Side-chain edits in a minibinder against a Streptomyces STAS domain-containing protein

The starting design was a 70-residue minibinder of three helices, and it had no reliably predicted position on its target, a STAS domain-containing protein from Streptomyces. All structures and binding effects described here came from computation rather than experiment.

Target sequence: MLLSHLFDGGVLIVRLHEGLDVGTRGAAVWEFEALLGSYRPRTVVMELPPAAGAAVVSTVLRAERLCRAAGASLALVARHLSEAQGALRSHGLEVHATASQAIQSVESARSDADRDAAAA

Starting binder sequence: SEYERARRLALLIRSVARRIRGDSSADAEQTRQDAREALRYYTAKYRRRAGTAENRELARLFQEVLDEIN

Folding the sequences together gives this model.
Amino acid sequence: MLLSHLFDGGVLIVRLHEGLDVGTRGAAVWEFEALLGSYRPRTVVMELPPAAGAAVVSTVLRAERLCRAAGASLALVARHLSEAQGALRSHGLEVHATASQAIQSVESARSDADRDAAAA
Amino acid sequence: SEYERARRLALLIRSVARRIRGDSSADAEQTRQDAREALRYYTAKYRRRAGTAENRELARLFQEVLDEIN
Repeated sequence: MLLSHLFDGGVLIVRLHEGLDVGTRGAAVWEFEALLGSYRPRTVVMELPPAAGAAVVSTVLRAERLCRAAGASLALVARHLSEAQGALRSHGLEVHATASQAIQSVESARSDADRDAAAA
Repeated sequence: SEYERARRLALLIRSVARRIRGDSSADAEQTRQDAREALRYYTAKYRRRAGTAENRELARLFQEVLDEIN
């Protein structure tokens, strides 16, 4: 498989494999869609591969649209510098250095929303 | 297991391809193209690993779906 994953507490953590390129992008998108259907997560944390290029950017943008349609939040993690980080940020997507930071950012935003709803 | 995940993936692609059959929109055409790329990749993968009955079955399944949407 082109993706590995862990699901815990409503959070789906997905790692994009190094084998992701133009020829395998379609397969990666389908694998991700299958994971969304299986787990129906509230939050997805997606870890970028070390040598992320245009195929990774395309995959992530497609994944973002899928998350939005499913009502899930998406957060990105990049442990390595790559061209993909700049491209993704230019599309308005935040990229975190660690999965912990990504999860914390999503949980903080969700806690604020819950507090606001309770005040109403 | 990988076998169950791969089998569910093949069936998902088939289901979606049947649902969008005849749809000429740009989104549907991109979905079909992504599906063909995925089906070719997995057919080749499981043919290279055809030492187990499960992988032979997966290769046949992915090829059958590819033939259906080709």

Each variant was made from the running best and compared with it. Residues belong to the binder unless identified as the target's.

Variant 1 combined E2R and R5L in helix 1 with Q30R and Y41Q in helix 2. With the starting design unplaced, none of the old residues had a dependable partner. Predicted binding was weaker. The variant could not be placed either, so contacts offered no explanation.

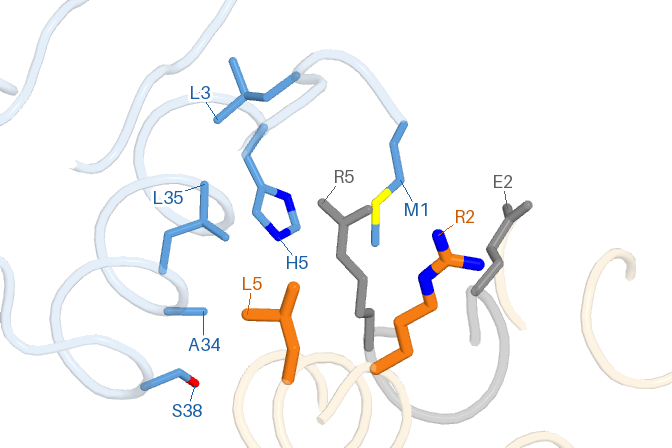
R5L and E2R near target Met1, Leu3 and His5, with old side chains in gray, new ones in orange and target residues in blue. In every panel, a dashed line is a polar contact in that particular model; the text counts only contacts that most of the models share.

Variant 2 made the single edit L12F in helix 1, where the leucine had no assignable contacts. The modelled interaction got much stronger, and this became the running best. The binder now took a defined position, with Phe12 against target Trp30, Glu33 and Ala34. The broad phenyl ring probably covered this patch of target helix better than leucine, giving the tryptophan a flat, nonpolar partner.

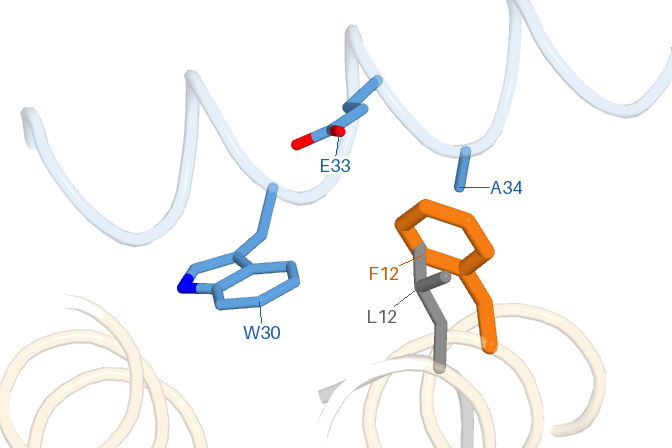
L12F beside target Trp30, Glu33 and Ala34.

Variant 3 paired Q30E and Y42F in helix 2. Gln30 had no lasting contact, while Tyr42 lay against target Ala27 and Glu31 and hydrogen-bonded to the latter. The predicted effect was strongly negative, and the binder's placement became uncertain. The edits added a negative charge and removed a hydroxyl, but the contacts did not establish why the pair cost so much in this background.

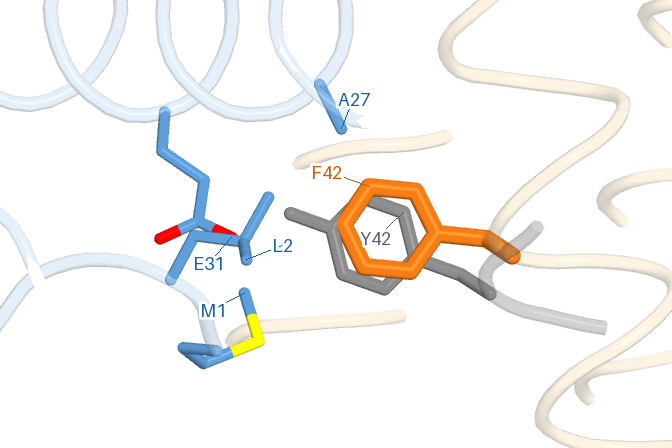
Y42F near target Ala27 and Glu31.

Variant 4 carried A35V and Y42M in helix 2, where Ala35 touched target Trp30 and Tyr42 met target Ala27 and Glu31. Predicted binding was far weaker, with no dependable arrangement of the chains. Branched valine may have crowded the tryptophan, or flexible methionine may have been a poor substitute for a ring.

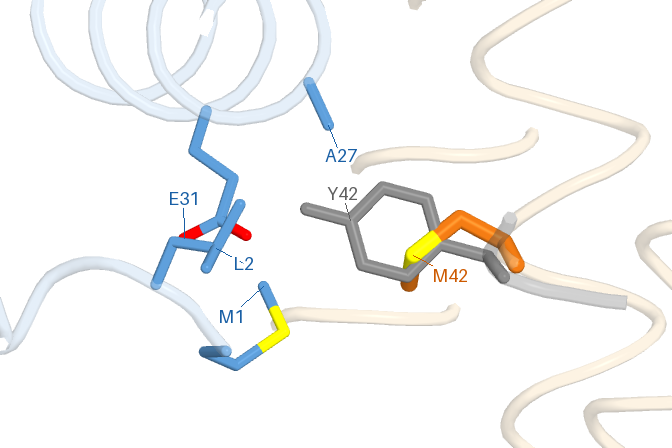
Y42M overlaid on the earlier design's pose, near target Ala27 and Glu31.

In variant 5, L11E and F12A changed neighbors in helix 1. Leu11 had no regular partner, whereas Phe12 covered target Trp30, Glu33 and Ala34. The modelled interaction got much weaker and lost its defined geometry. A methyl group probably could not fill the space left by the ring, although the added glutamate may have contributed.

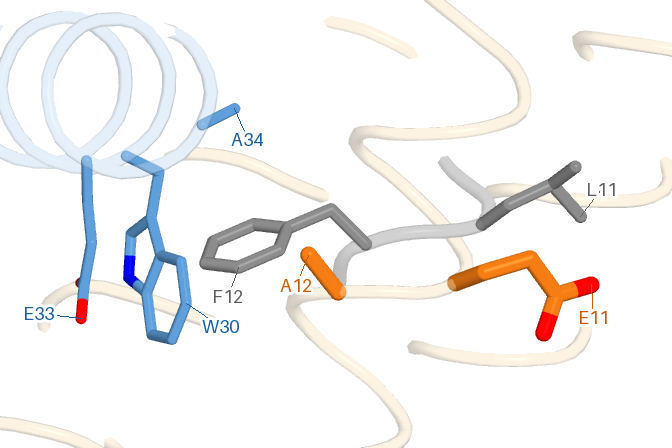
F12A and L11E with target Trp30, Glu33 and Ala34.

Variant 6 introduced R5I, D34N, A35L and Y41R. In helix 1, Arg5 touched target Met1 and His5, hydrogen-bonded to the backbone of target Leu3 and formed a salt bridge with target Glu31. In helix 2, the Asp34 backbone hydrogen-bonded to target Trp30, Ala35 rested on that tryptophan, and Tyr41 met target Thr24 and Ala27. The predicted effect was large and negative. No reliable complex emerged, perhaps because several contacts were disturbed at once.

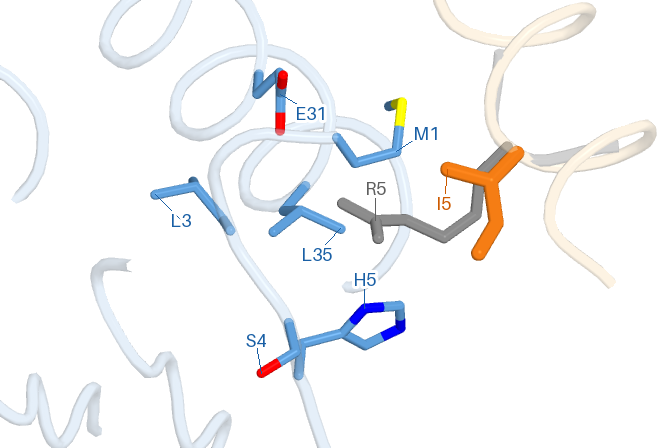
R5I overlaid on the earlier design's pose, near target Met1, Leu3, His5 and Glu31.

Variant 7 altered helix 1 with E2Q, L9D, F12M and I13L. Glu2 touched target Met1, and Leu9, Phe12 and Ile13 clustered on target Trp30, with Leu9 also reaching target Glu31. Predicted binding was much weaker, and the binder could not be placed with confidence. L9D was a plausible cause, since it put an acid at a nonpolar contact beside a target glutamate, but it was not tested alone.

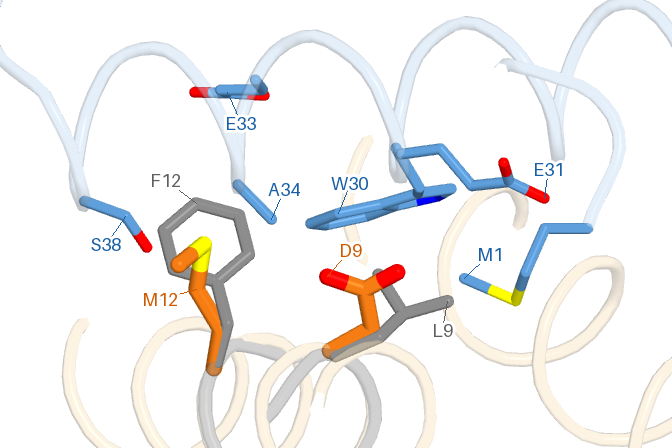
F12M and L9D overlaid on the earlier design's pose, near target Trp30, Glu31, Glu33 and Ala34.

Variant 8 combined V16K, D34T, Y42F and D67N. Val16 in helix 1 and the Asp34 backbone both contacted target Trp30, Tyr42 hydrogen-bonded to target Glu31, and Asp67 in helix 3 had no persistent partner. Predicted binding was stronger, and all four edits passed into the running best. Lys16 still lay against target Trp30 and added a salt bridge to target Glu33, while Thr34 hydrogen-bonded to the tryptophan. Phe42 stayed on target Ala27 and Glu31 without the hydrogen bond, and Asn67 remained unengaged. Lysine's hydrocarbon stem and charged tip plausibly suited a ring flanked by an acid, though no single edit could be credited.

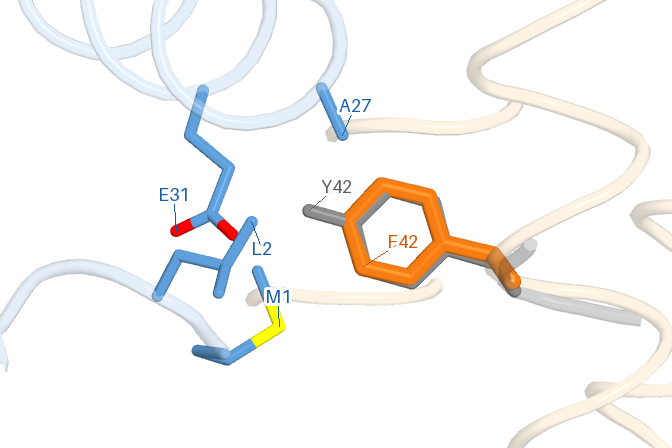
Y42F beside target Ala27 and Glu31.

Variant 9 shortened two helix 1 side chains through R5V and I13A. Arg5 engaged the target's N-terminal residues and Glu31, and Ile13 leaned on target Trp30. The modelled interaction got far weaker, leaving no trustworthy placement. Loss of the arginine's polar bonds, thinner cover over the tryptophan, or both could have been responsible.

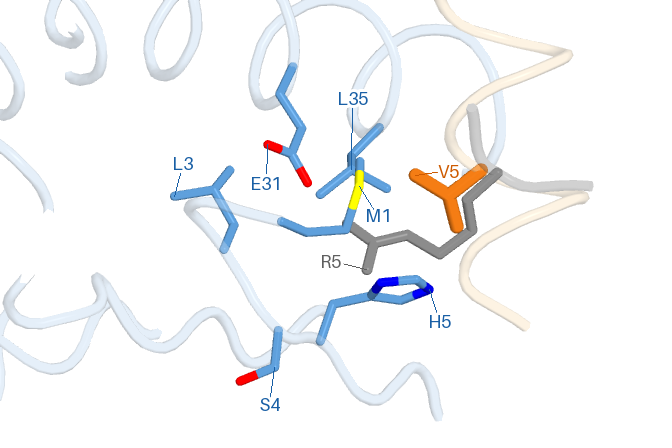
R5V near target Met1, Leu3, His5 and Glu31.

Variant 10 comprised A6R in helix 1 and T34M, A35S and Y46S in helix 2. Ala6 and Tyr46 only grazed target Met1, while Thr34 and Ala35 contacted target Trp30. The predicted effect was strongly negative. The binder shifted: Arg6 paired with target Glu31, Met34 lay on target Arg25 and Gly26, and Ser35 scarcely reached the tryptophan. Asp27 gained salt bridges to target Arg62 and Arg65, but Lys16 approached the like charge of target Arg62, and contacts with the target's N-terminus were lost. The new ion pairs apparently did not make up for these changes and the looser hold on the tryptophan.

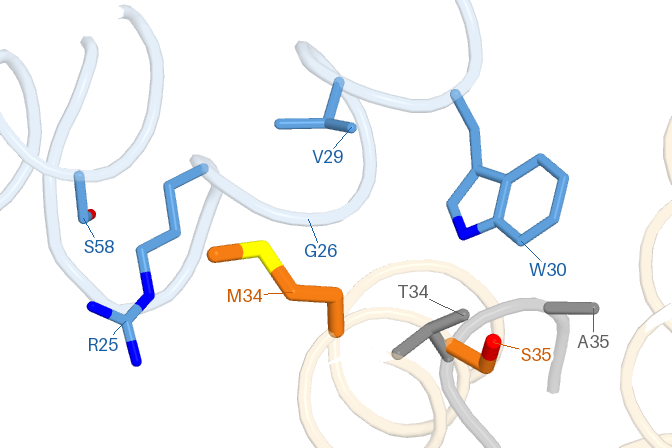
T34M and A35S near target Arg25, Gly26 and Trp30.

Variant 11 made F12M alone, replacing the ring that covered target Trp30, Glu33 and Ala34. Predicted binding was weaker. Met12 reached the same three residues, but Arg5 lost its contacts with target Met1, Leu3 and Glu31. The flexible side chain may have preserved local packing while seating helix 1 differently.

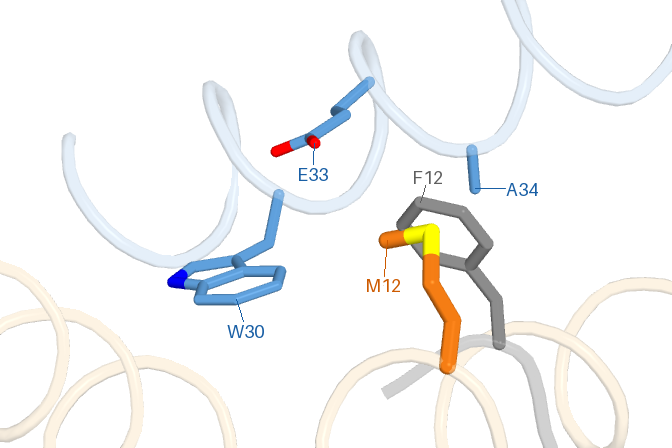
F12M beside target Trp30, Glu33 and Ala34.

Variant 12 brought together E2P, F12L, K16S and K45G. Glu2 touched target Met1, which Lys45 in helix 2 also brushed, and Phe12 and Lys16 shared target Trp30 and Glu33. The modelled interaction got much weaker. Leu12 kept the ring's partners, but Ser16 met only the tryptophan, Pro2 and Gly45 made no stable contact, and Arg5 lost its polar bonds. The missing salt bridges at positions 5 and 16 probably contributed.

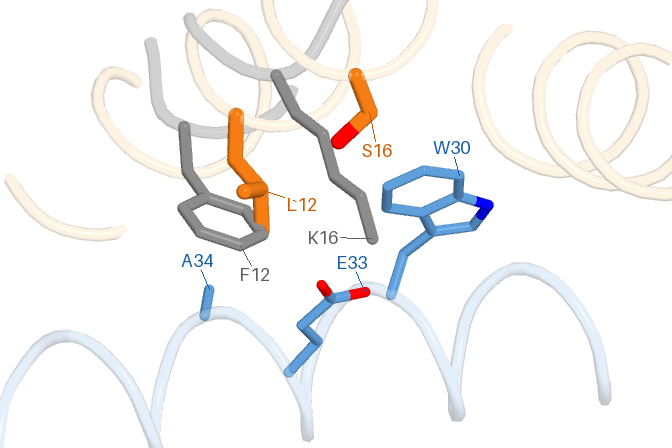
F12L and K16S with target Trp30, Glu33 and Ala34.

In variant 13, D27E lengthened a helix 2 acid that had no consistent target partner. Predicted binding was essentially unchanged, and the edit was not kept. Glu27 found no partner either, and Lys16 lost its packing against target Glu33 but not the salt bridge. Keeping the same charge at an unengaged position presumably mattered little.

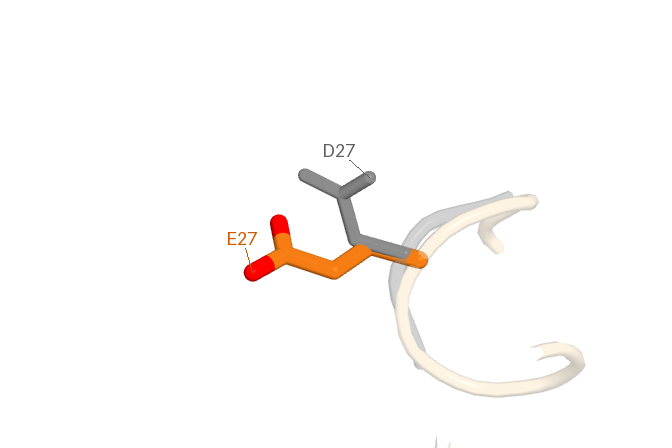
D27E, with no target residue near enough to be drawn.

Variant 14 made the single edit K16H, where lysine lay along target Trp30 and paired with target Glu33. The predicted effect was sharply negative. His16 still touched the tryptophan but lost the glutamate, and the salt bridge from Arg5 to target Glu31 also disappeared. Histidine is shorter and mostly neutral, which suggested that lysine's reach and charge mattered here.

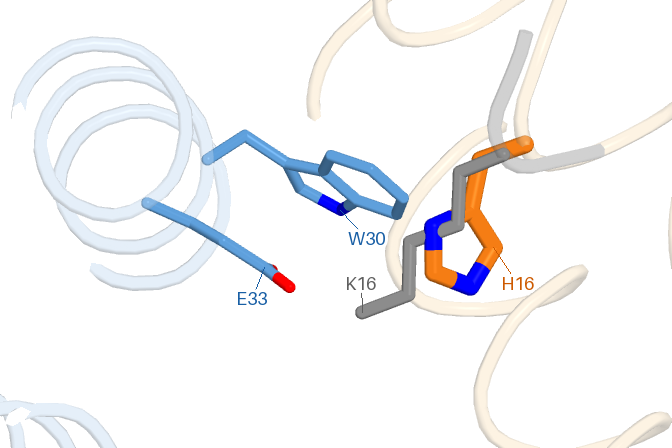
K16H beside target Trp30 and Glu33.

Variant 15 contained A6E, L9Y, Y41L and F42R. Ala6 skimmed target Met1, Leu9 met target Trp30 and Glu31, Tyr41 covered target Leu2, Thr24 and Ala27, and Phe42 lay on target Ala27 and Glu31. Predicted binding was far weaker, and the binder's position was unresolved. Removing both helix 2 rings while enlarging position 9 may have spoiled the fit on both sides of the target helix.

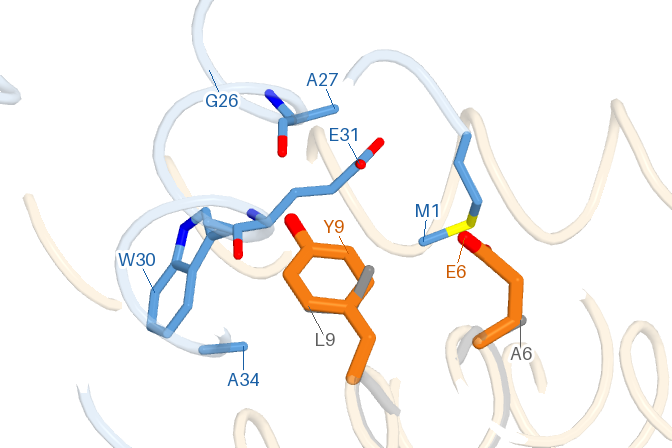
L9Y and A6E overlaid on the earlier design's pose, near target Met1, Trp30 and Glu31.

Variant 16 applied K16F in helix 1 and T31V in helix 2, at two positions touching target Trp30. The modelled interaction got much weaker, with no reliable docking. Phenylalanine could not form lysine's salt bridge, a likely cost given the histidine result, although the loss of the threonine hydroxyl was not separated from it.

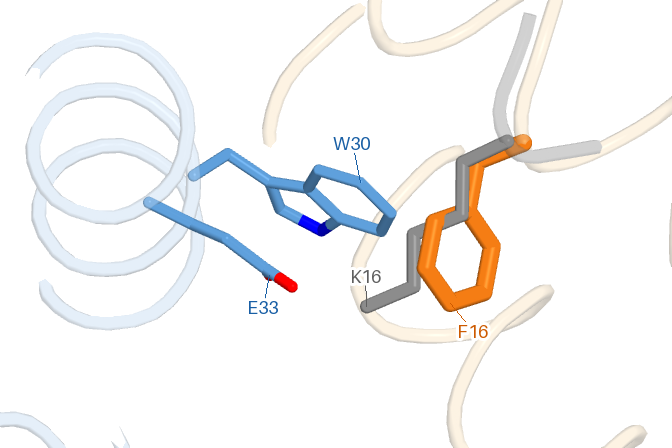
K16F beside target Trp30 and Glu33.

Variant 17 consisted of F12I, at the contact with target Trp30, Glu33 and Ala34. Predicted binding was much weaker, and the complex was no longer well defined. Isoleucine is nonpolar but branches next to the backbone, so it probably lacked the reach and shape to span this patch.

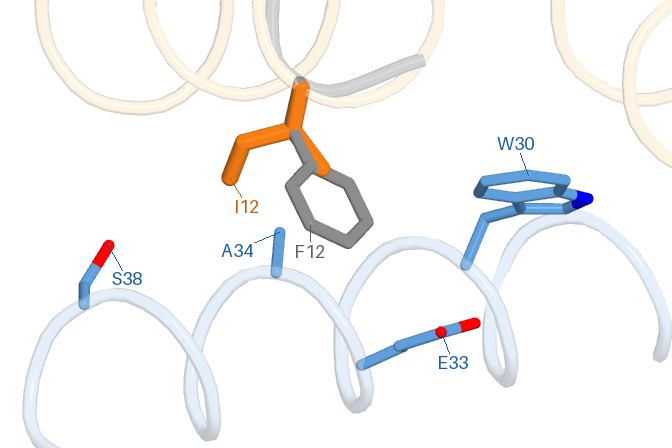
F12I overlaid on the earlier design's pose, near target Trp30, Glu33 and Ala34.

Variant 18 joined E2F, I13W, A35V and F42H. Glu2 contacted target Met1, Ile13 and Ala35 flanked target Trp30, and Phe42 met target Ala27 and Glu31. A large negative effect was predicted, and the binder had no clear seat. Two bulkier side chains may have overfilled the space around the tryptophan, though the other edits could also have mattered.

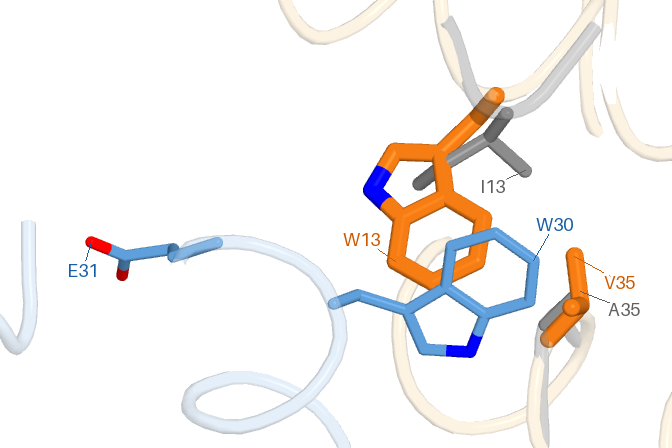
I13W and A35V overlaid on the earlier design's pose, near target Trp30 and Glu31.

Variant 19 paired F12M with Q30E. Phe12 rested on target Trp30, Glu33 and Ala34, while Gln30 had no lasting partner. The modelled interaction got stronger, making this the running best. Met12 retained the three contacts, and Glu30 formed salt bridges with target Arg62 and Arg65. Target Arg62 also gained a salt bridge from Asp27 and a hydrogen bond from Thr31. These gains apparently outweighed its closeness to the like-charged Lys16 and the loss of contacts from Glu2 and Arg5 to the target's N-terminus. Because F12M alone had been unfavorable, the gain pointed to Q30E in this background.

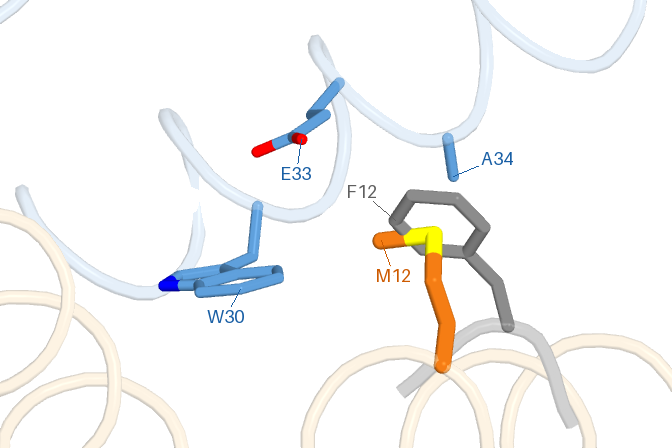
F12M with target Trp30, Glu33 and Ala34.

Variant 19 was the best design overall, with a confidently modelled interface and far stronger predicted binding than the start. It carried L12M, V16K, Q30E, D34T, Y42F and D67N. Two of these, Q30E and Y42F, had together been strongly unfavorable in variant 3, so their predicted effect depended on the surrounding sequence.

Final binder sequence: SEYERARRLALMIRSKARRIRGDSSADAEETRQTAREALRYFTAKYRRRAGTAENRELARLFQEVLNEIN

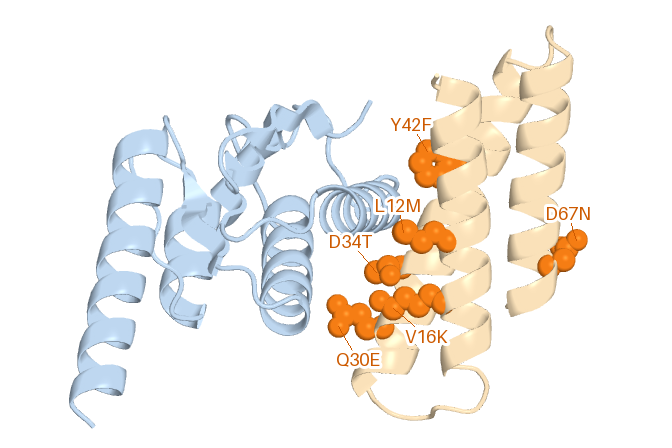
The whole final complex, with the target in pale blue, the binder in pale orange and side chains that differ from the start as orange spheres.

The predictions favored a binder that enclosed target Trp30 between two helices, using Leu9, Met12, Ile13 and Lys16 from helix 1 and the small Thr31, Thr34, Ala35 and Ala38 from helix 2. Position 12 did best with phenylalanine, or with methionine when Glu30 accompanied it, and the rings of Tyr41 and Phe42 covered the surface around target Ala27. Complementary charges bordered this core: Lys16 for target Glu33, Asp27 and Glu30 for the target's Arg62 and Arg65 patch, and Glu37 for target Arg25. Single edits argued against isoleucine at position 12 and histidine at position 16. Combined edits argued, less directly, against alanine at 12, other uncharged replacements for Lys16, changes to Leu9, Ile13 or Ala35, and loss of the rings at 41 and 42. Added salt bridges accompanied stronger predicted binding only where the packing around the target's tryptophan was preserved.